Biochemist: The target is a DUF2141 domain-containing protein from Alphaproteobacteria.

Target sequence: MKFSRNAVFLLVLLNSTLAIAENLTVKVVGISKAVGNVHIALYNDSSHFPKREGMLEKAIVPVRNQTVTWVFRNLSEGHYAVATYHDANGDHEFNQGFLGLPLEDYGFSMDATGFLSAPDFSDAAFTISGLDRTIIIDLDP

Starting binder: MKRKRMLLRRHRGTEAYLILEGDEVYVYITYKGKTHLIHEGSLEEVIEEMAEAGEYELAEELKKLAQ

A model of the two together, with the target as the first chain:
């Protein structure tokens, strides 16, 4: 008795590579005055962090109270960092004064800080992998 | 002669301040528990530098401190 061969049911396991695209919620807290805007910049490149030309995405969010929230959508898995500042006077510039000291409140992801400069990307970096993520940046810790 | 202190900026655990001693001004930053001298000059020089940076209120505060 011969079994009929070869209905090869091509079990197409859908090798749809799951294109994982996650949302990043950035909450900026500790905003000293309900005026102006918060600038939020997203980076995924260590060589241009935190320069303007290195921004992957940016948001300018009006301040109505001591907190703003922004959602960056459809991010690929990877390493990211966020830089933010409170543009209280609305001039869209990160203002500096005597000795180059910043005049505006600022912060970086992972509570990163630098000495006399912005922190390194690696100190501010966090991973997006498989799940949506929320980070909090406190301008007045 | 007394040392007089003036806060310049405080943000995220970093504090920038100056010490006025006689006619000399010393500018420090405290960062991660360590204090660093980042600038020094005469009183008149520092007042002018503040004004040139557009920090007129800061320059006036330093003038008052020196009185």
């Amino acid at each position: 008795m011969k079994f009929s061969r070869n209905a090869v049911f091509l079990l197409v396991l859908l090798n749809s590579t799951l294109a994982i695209a996650e949302n990043l919620t950035v909450k900026v807290v500790g905003i000293s005055k309900a005026v102006g805007n918060v600038h939020i910049a997203l980076y995924n490149d260590s060589s241009h962090f935190p320069k303007r030309e290195g921004m992957l995405e940016k948001a300018i969010v009006p301040v109505r109270n001591q907190t703003v929230t922004w959602v960056f959508r459809n991010l690929s898995e990877g390493h990211y960092a966020v830089a933010t500042y409170h543009d209280a006077n609305g001039d869209h510039e990160f203002n500096q004064g005597f000795l180059g000291l910043p005049l505006e409140d600022y912060g970086f992801s992972m509570d990163a800080t630098g000495f006399l400069s912005a922190p390194d990307f690696s100190d501010a970096a966090f991973t997006i992998s498989g799940l949506d993520r929320t980070i909090i940046i406190d301008l007045d810790p | 002669m007394k040392r007089k202190r003036m806060l310049l900026r405080r943000h995220r655990g970093t504090e920038a301040y100056l010490i006025l001693e006689g006619d000399e001004v010393y500018v420090y930053i405290t960062y991660k528990g360590k204090t660093h001298l980042i600038h020094e000059g005469s009183l008149e020089e520092v007042i002018e530098e503040m004004a040139e940076a557009g920090e007129y209120e800061l320059a006036e505060e330093l003038k008052k401190l020196a009185q």

Structural biologist: All structures and binding effects here are computed, not measured.

Biochemist: The first mutant is I38W/E49M. Binder I38, in strand 4, rests on target L116, and binder E49, in helix 1, on target F98. Does binding improve, suffer or hold?

Structural biologist: It likely suffers. W38 spreads across target L99, F115 and L116, while M49 adds L99. The extra hydrophobic contact brings no benefit, and the contacts don't show why. We keep the starting design as the current lead.

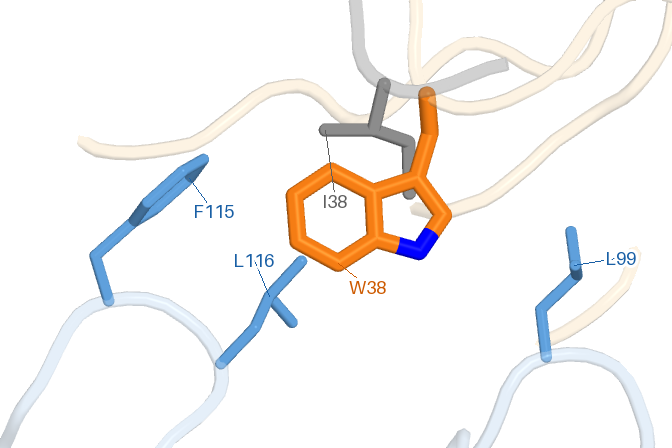
I38W beside target L99, F115 and L116, with the old side chain gray, the new one orange and target residues blue. Throughout, dashed lines are the polar contacts of just the one model drawn; the text follows the consensus of the predictions, so the two can differ.

Biochemist: Binder R9, in strand 1, hydrogen-bonds to the target backbone at P102 and E104, touches L103 and forms a salt bridge with D105. Binder M50, in the helix, meets target F98. Would you expect R9Q/M50V to destabilise the complex?

Structural biologist: No, stability likely stays about the same, so the lead stands. Q9 keeps only the P102 bond, and V50 still meets F98. The salt bridge may be dispensable, although new contacts from binder I29, I38 and H39 could be compensating.

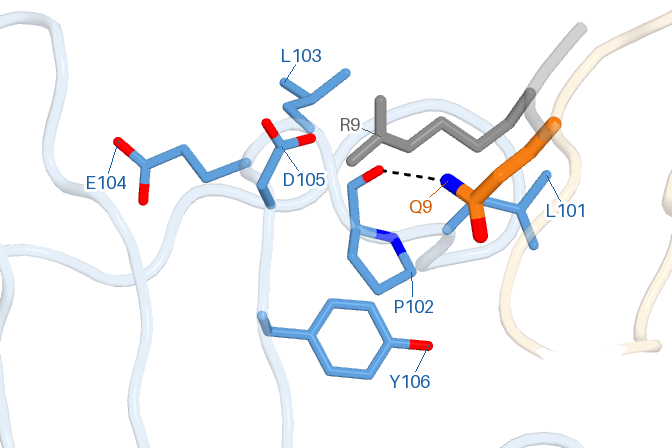
R9Q with target residues L101 through Y106.

Biochemist: Binder H11, in strand 1, lies against target D105, Y106 and L139, bonding to the backbone of the last two. How would you categorise H11G/M50F?

Structural biologist: As strongly affinity-reducing in the prediction. No reliable bound arrangement emerges. Glycine removes a side chain and may loosen the strand, while phenylalanine might crowd target F98, but either explanation is a guess.

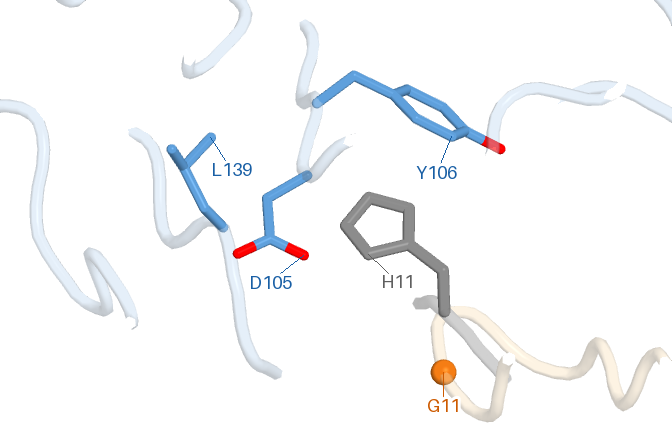
H11G with target D105, Y106 and L139.

Biochemist: H11Q/I29V changes that histidine along with binder I29, which touches target L116 from strand 3. What is the effect?

Structural biologist: Favourable: predicted binding improves, and this becomes the current lead. Q11 still touches target Y106 but bonds to the backbone at P102 and E104 instead. V29 contacts both F115 and L116 on the target. The flexible amide may suit that exposed backbone, though valine could share the credit.

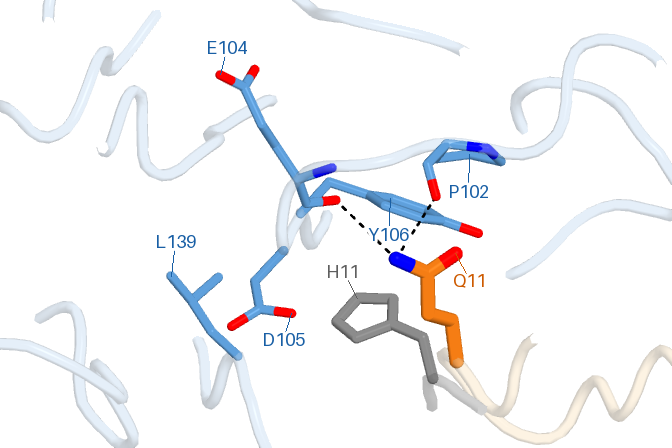
H11Q with target P102, E104, D105, Y106 and L139.

Biochemist: In strand 4, binder H36 sits against target F115 and binder H39 against target L99. What is your estimate for H36T/H39F?

Structural biologist: It likely impairs binding. Each replacement keeps the same partner, so the contacts leave the decline unexplained.

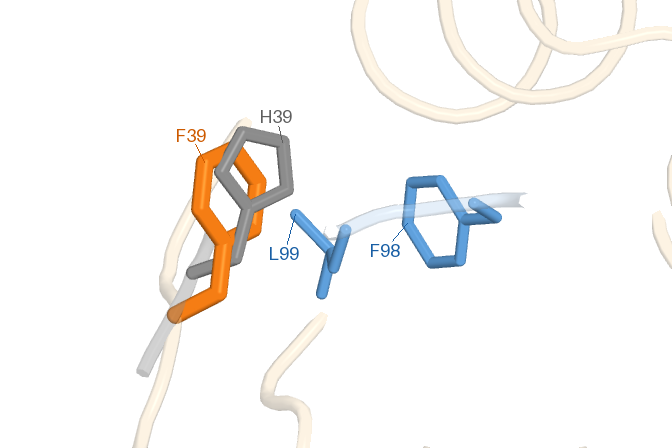
H39F with target F98 and L99.

Biochemist: Binder I38 now only grazes target L99 and L116, while binder M50 rests on target F98. Would I38A/M50S destabilise the complex?

Structural biologist: Yes, it probably would. Both small side chains hardly reach the target. Binder A53 and E55 also lose their packing against F98, although binder H39 and L58 move in. The target's aromatic ring may be less well enclosed.

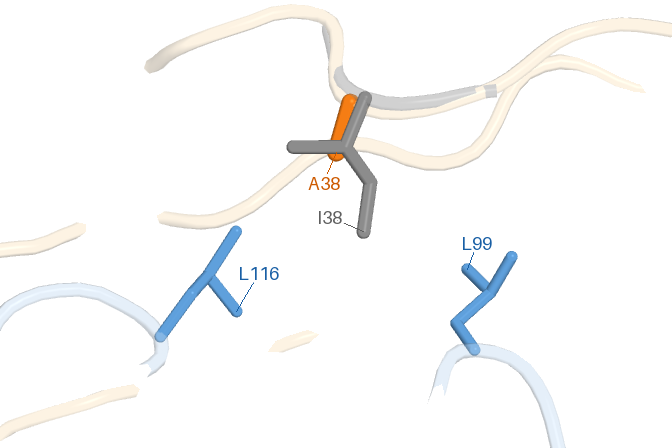
I38A with target L99 and L116.

Biochemist: Binder Y31, in strand 3, hydrogen-bonds to target T113 and covers the T113 to F115 loop, beside binder H36. Which category does Y31L/H36L fall into?

Structural biologist: Affinity-reducing, by prediction. Both leucines touch only target F115. The T113 bond and G114 contact disappear, suggesting that this loop wants more than a hydrophobic neighbour.

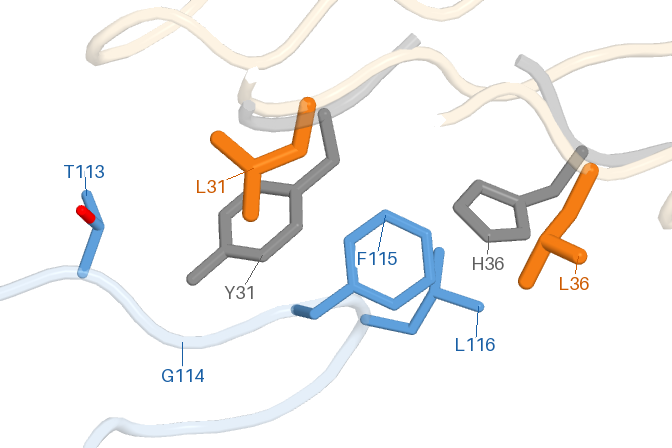
Y31L and H36L with target T113 through L116.

Biochemist: Binder Q11 bonds to the target backbone at P102 and E104, and binder V46 touches target F98 from the helix. How would you characterise Q11Y/V46M?

Structural biologist: Very unfavourable: modelled binding drops sharply. Y11 keeps the P102 bond but loses the one to E104, and binder R9 loses its hold on target L101 and P102 while gaining a salt bridge to D105. M46 still meets F98. Added bulk at either site may displace the binder.

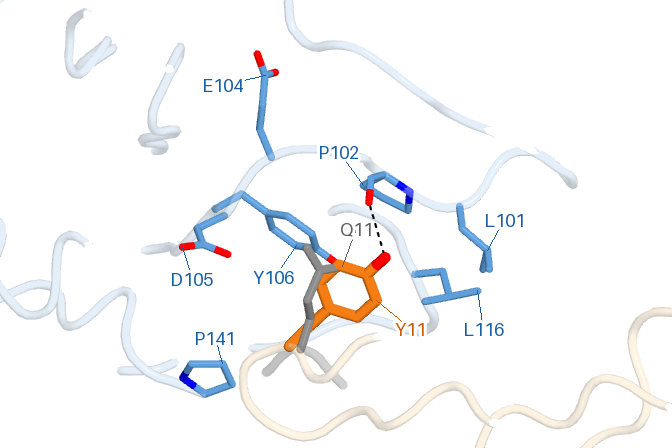
Q11Y among target L101, P102, E104, D105, Y106, L116 and P141.

Biochemist: Y31S/H36L returns to the binder pair over target T113 to F115. Does it improve, impair or maintain binding?

Structural biologist: It likely impairs it. L36 touches target F115 and L116, but S31 reaches only F115. Serine's hydroxyl is presumably too close to the main chain to reach T113. Both position 31 mutants so far carry H36L, which could also be responsible.

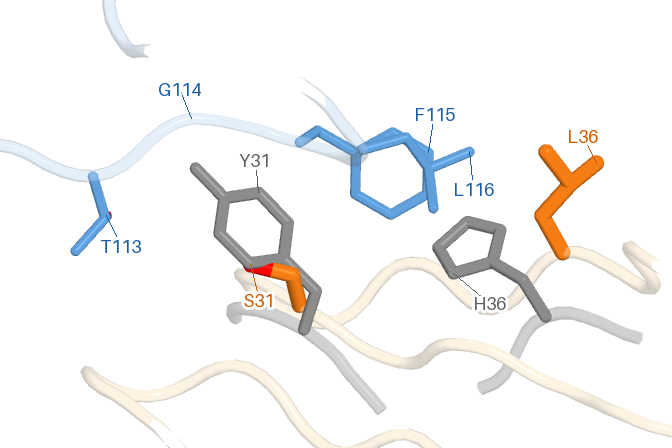
Y31S and H36L with target T113 through L116.

Biochemist: Binder R12, in a loop, contacts target Y106, G107 and P141, bonds to the D138 backbone and forms a salt bridge with D111. Binder Y31 bonds to target T113. Would you expect R12Q/Y31H to destabilise the complex?

Structural biologist: No, the complex is likely much more stable, and both substitutions enter the current lead. Q12 gives up the salt bridge but bonds to the target backbone at both Y106 and D138. H31 keeps the T113 bond and lies against G114 and F115. Compact polar groups may fit better here, though the two effects can't be separated.

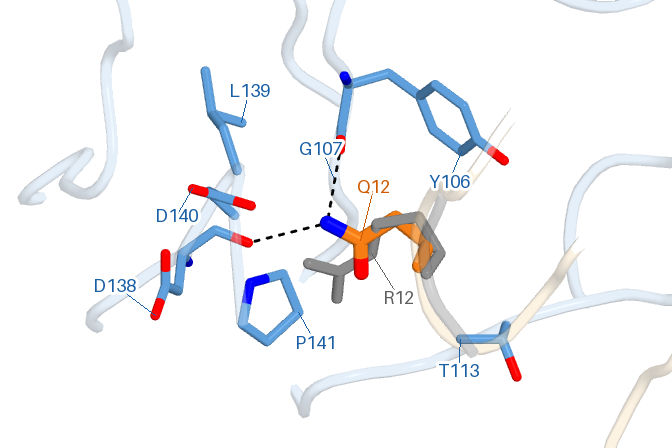
R12Q with target Y106, G107, T113 and D138 through P141.

Biochemist: Binder V29 contacts target F115 and L116, and binder K32, in a loop, just brushes target T113. How do you classify V29W/K32L?

Structural biologist: As markedly affinity-reducing in the model. L32 stays peripheral, while W29 extends to target L101. Binder Q11 exchanges its P102 and E104 bonds for one to target L139, and binder Q12 leaves P141. The large ring may push the interface out of position.

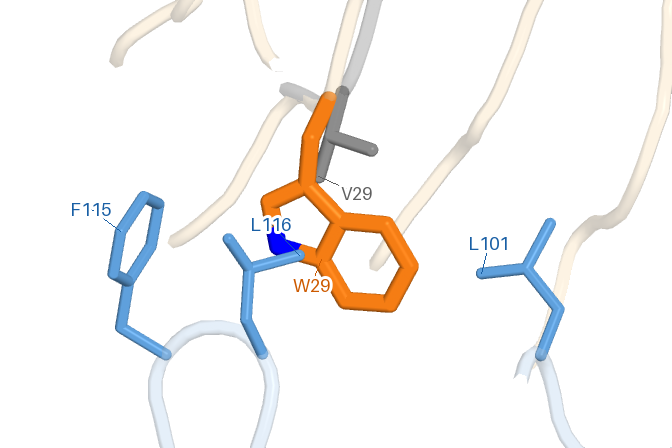
V29W with target L101, F115 and L116.

Biochemist: K32R/E55S changes that lysine and binder E55, a loop residue touching target G97, F98 and L103 and bonding to the F98 backbone. What effect does it have?

Structural biologist: A very unfavourable one on predicted binding. R32 remains marginal, and S55 keeps the bond but loses the packing. Binder Q11 again lets go of target P102 and E104. Glutamate's length may help seat this target segment.

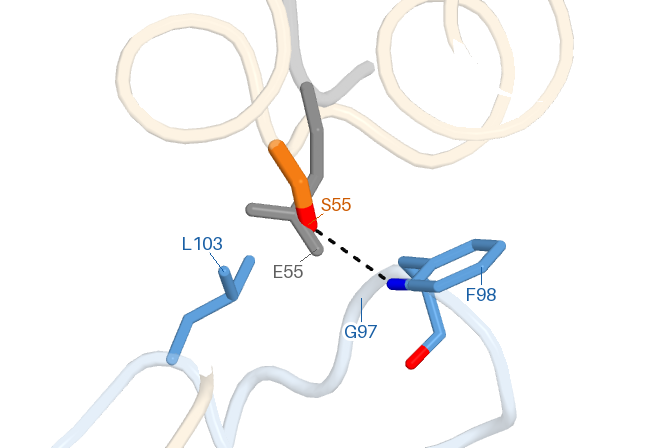
E55S with target G97, F98 and L103.

Biochemist: Q11L/H39F alters the binder glutamine bonded to target P102 and E104 and the histidine beside target L99. Your estimate?

Structural biologist: It likely impairs binding severely. L11 touches target P102, D105 and Y106, but its side chain cannot hydrogen-bond, which plausibly matters. F39 stays on L99 and may contribute, since the earlier mutant carrying it also declines.

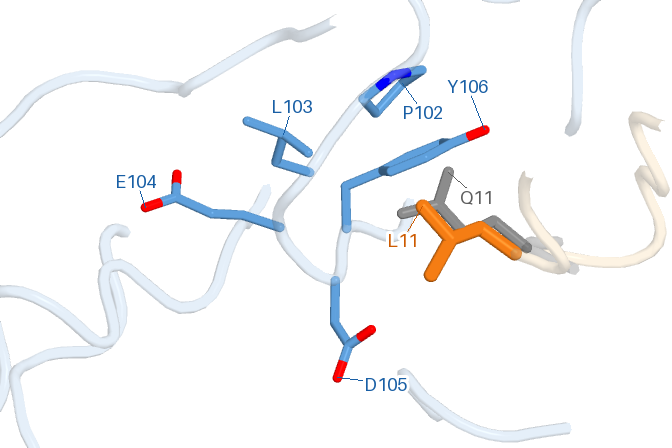
Q11L with target P102 through Y106.

Biochemist: Binder R9 now touches target L101 and bonds to the P102 backbone. Binder A16, in strand 2, also touches L101. Is R9Y/A16V destabilising?

Structural biologist: Yes, the complex is likely greatly destabilised. Y9 bonds to target Y106 instead, and both new residues contact L101. However, binder L8 loses L101, and binder Q11 shifts its bonding from P102 and E104 to Y106. Crowding around L101 is a possible cause.

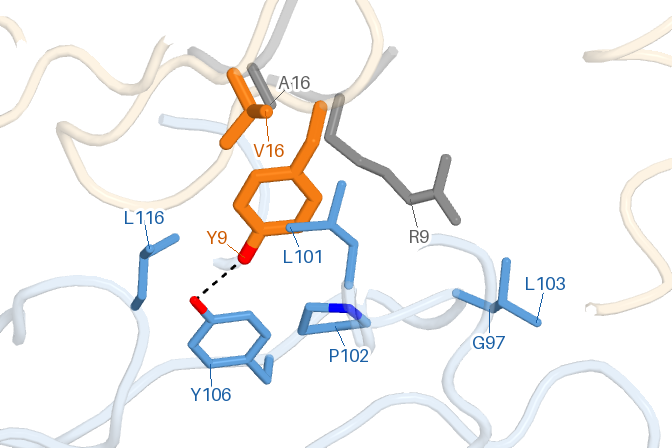
R9Y and A16V with target G97, L101, P102, L103, Y106 and L116.

Biochemist: Binder A53, in the helix, sits against target G97 and F98, as does binder E55. Which category fits A53G/E55D?

Structural biologist: It is predicted to be affinity-reducing. G53 makes only glancing contact. D55 retains its bond and packing with target F98 but loses G97 and L103. Shortening both residues probably leaves this segment less supported, and glycine may also weaken the helix.

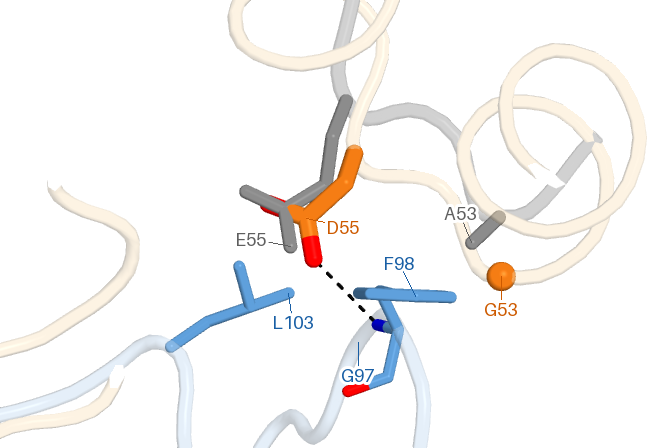
E55D and A53G with target G97, F98 and L103.

Biochemist: Binder Q12 bonds to the target backbone at Y106 and D138, and binder H31 to target T113. Characterise Q12R/H31F.

Structural biologist: Unfavourable: computed binding suffers. R12 regains the salt bridge to target D111 but loses the Y106 bond. F31 still covers G114 and F115 but has no polar group for T113. The charge pair apparently doesn't make up for those hydrogen bonds.

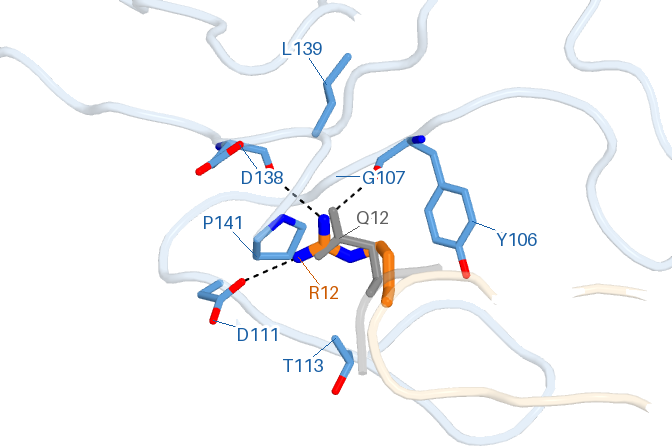
Q12R with target Y106, G107, D111, T113, D138, L139 and P141.

Biochemist: Q11M/Q12Y replaces both binder glutamines that bond to the target backbone. Does binding rise, fall or hold?

Structural biologist: It likely falls steeply. M11 only rests against target P102 and Y106, while Y12 bonds to D111 and touches T113 and P141. Neither position bonds to the backbone any longer, which probably explains the decline.

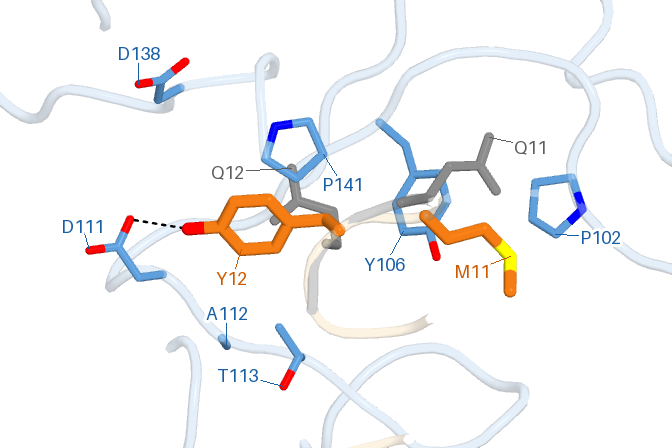
Q12Y and Q11M with target P102, Y106, D111, A112, T113, D138 and P141.

Biochemist: Binder R9 holds target L101 and P102, and binder V46 meets target F98. Would you expect R9L/V46M to destabilise the complex?

Structural biologist: Yes, severely: the prediction finds no convincing way for them to bind. Position 9 may need a polar, flexible side chain, but V46M now appears in two sharply poorer mutants and is also suspect.

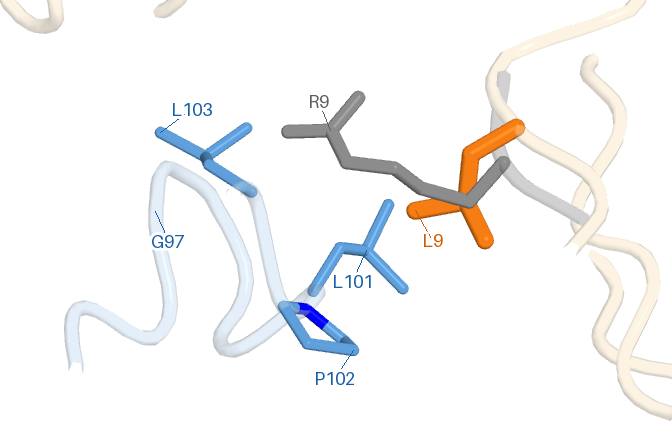
R9L with target G97, L101, P102 and L103.

Biochemist: Q11L/E49Q changes the binder glutamine bonded to target P102 and E104, plus the glutamate against target F98. How would you categorise it?

Structural biologist: Affinity-reducing, as modelled. Q49 keeps its F98 contact, but L11 touches target P102 and Y106 without hydrogen bonds, and binder H31 loses its bond to target T113. The missing polar links are again the likely reason.

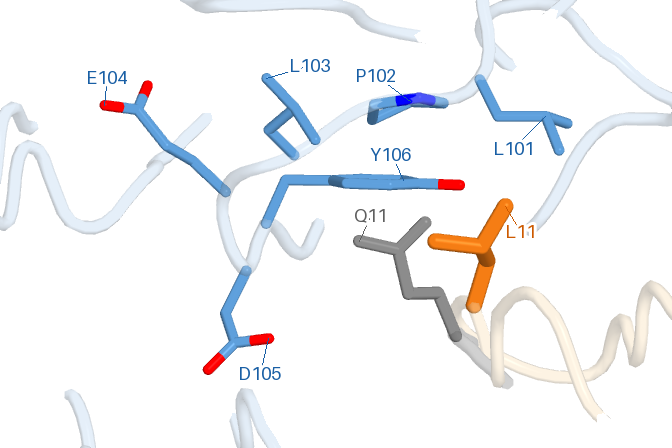
Q11L with target L101 through Y106.

Biochemist: Which design is best overall?

Structural biologist: The one carrying H11Q/R12Q/I29V/Y31H, predicted to bind far better than the start, with a confidently modelled interface.

Final binder: MKRKRMLLRRQQGTEAYLILEGDEVYVYVTHKGKTHLIHEGSLEEVIEEMAEAGEYELAEELKKLAQ

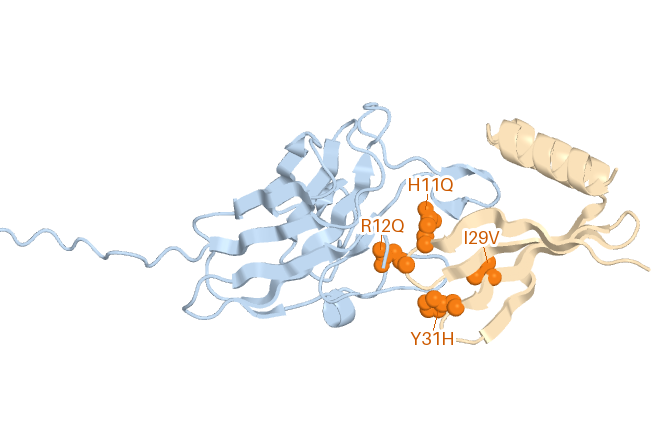
The final complex, with the target pale blue, the binder pale orange and side chains that differ from the start as orange spheres.

Biochemist: What does this target want from a binder?

Structural biologist: The predictions favour backbone hydrogen bonds alongside well-fitted hydrophobic packing. On the binder, glutamine at 11 engages target P102 and E104, and glutamine at 12 engages target Y106 and D138. Position 9 does best with a flexible polar residue near target P102, and position 31 with a polar ring, preferably histidine, that reaches target T113.

The target's hydrophobic residues appear to prefer modest side chains: binder L8 and A16 at L101, and binder V29, H36 and I38 at F115 and L116. Binder V27 and H39 meet target L99, while binder V46, E49, M50, A53 and the full length of E55 enclose target F98.

The predictions argue against hydrophobic or aromatic replacements at binder positions 9, 11 and 12, tryptophan at 29 or 38, methionine at 46, and trimming the residues around target F98 too far. Salt bridges to target D105 and D111 seem unnecessary. Since every mutant changes two residues, each individual preference remains an inference.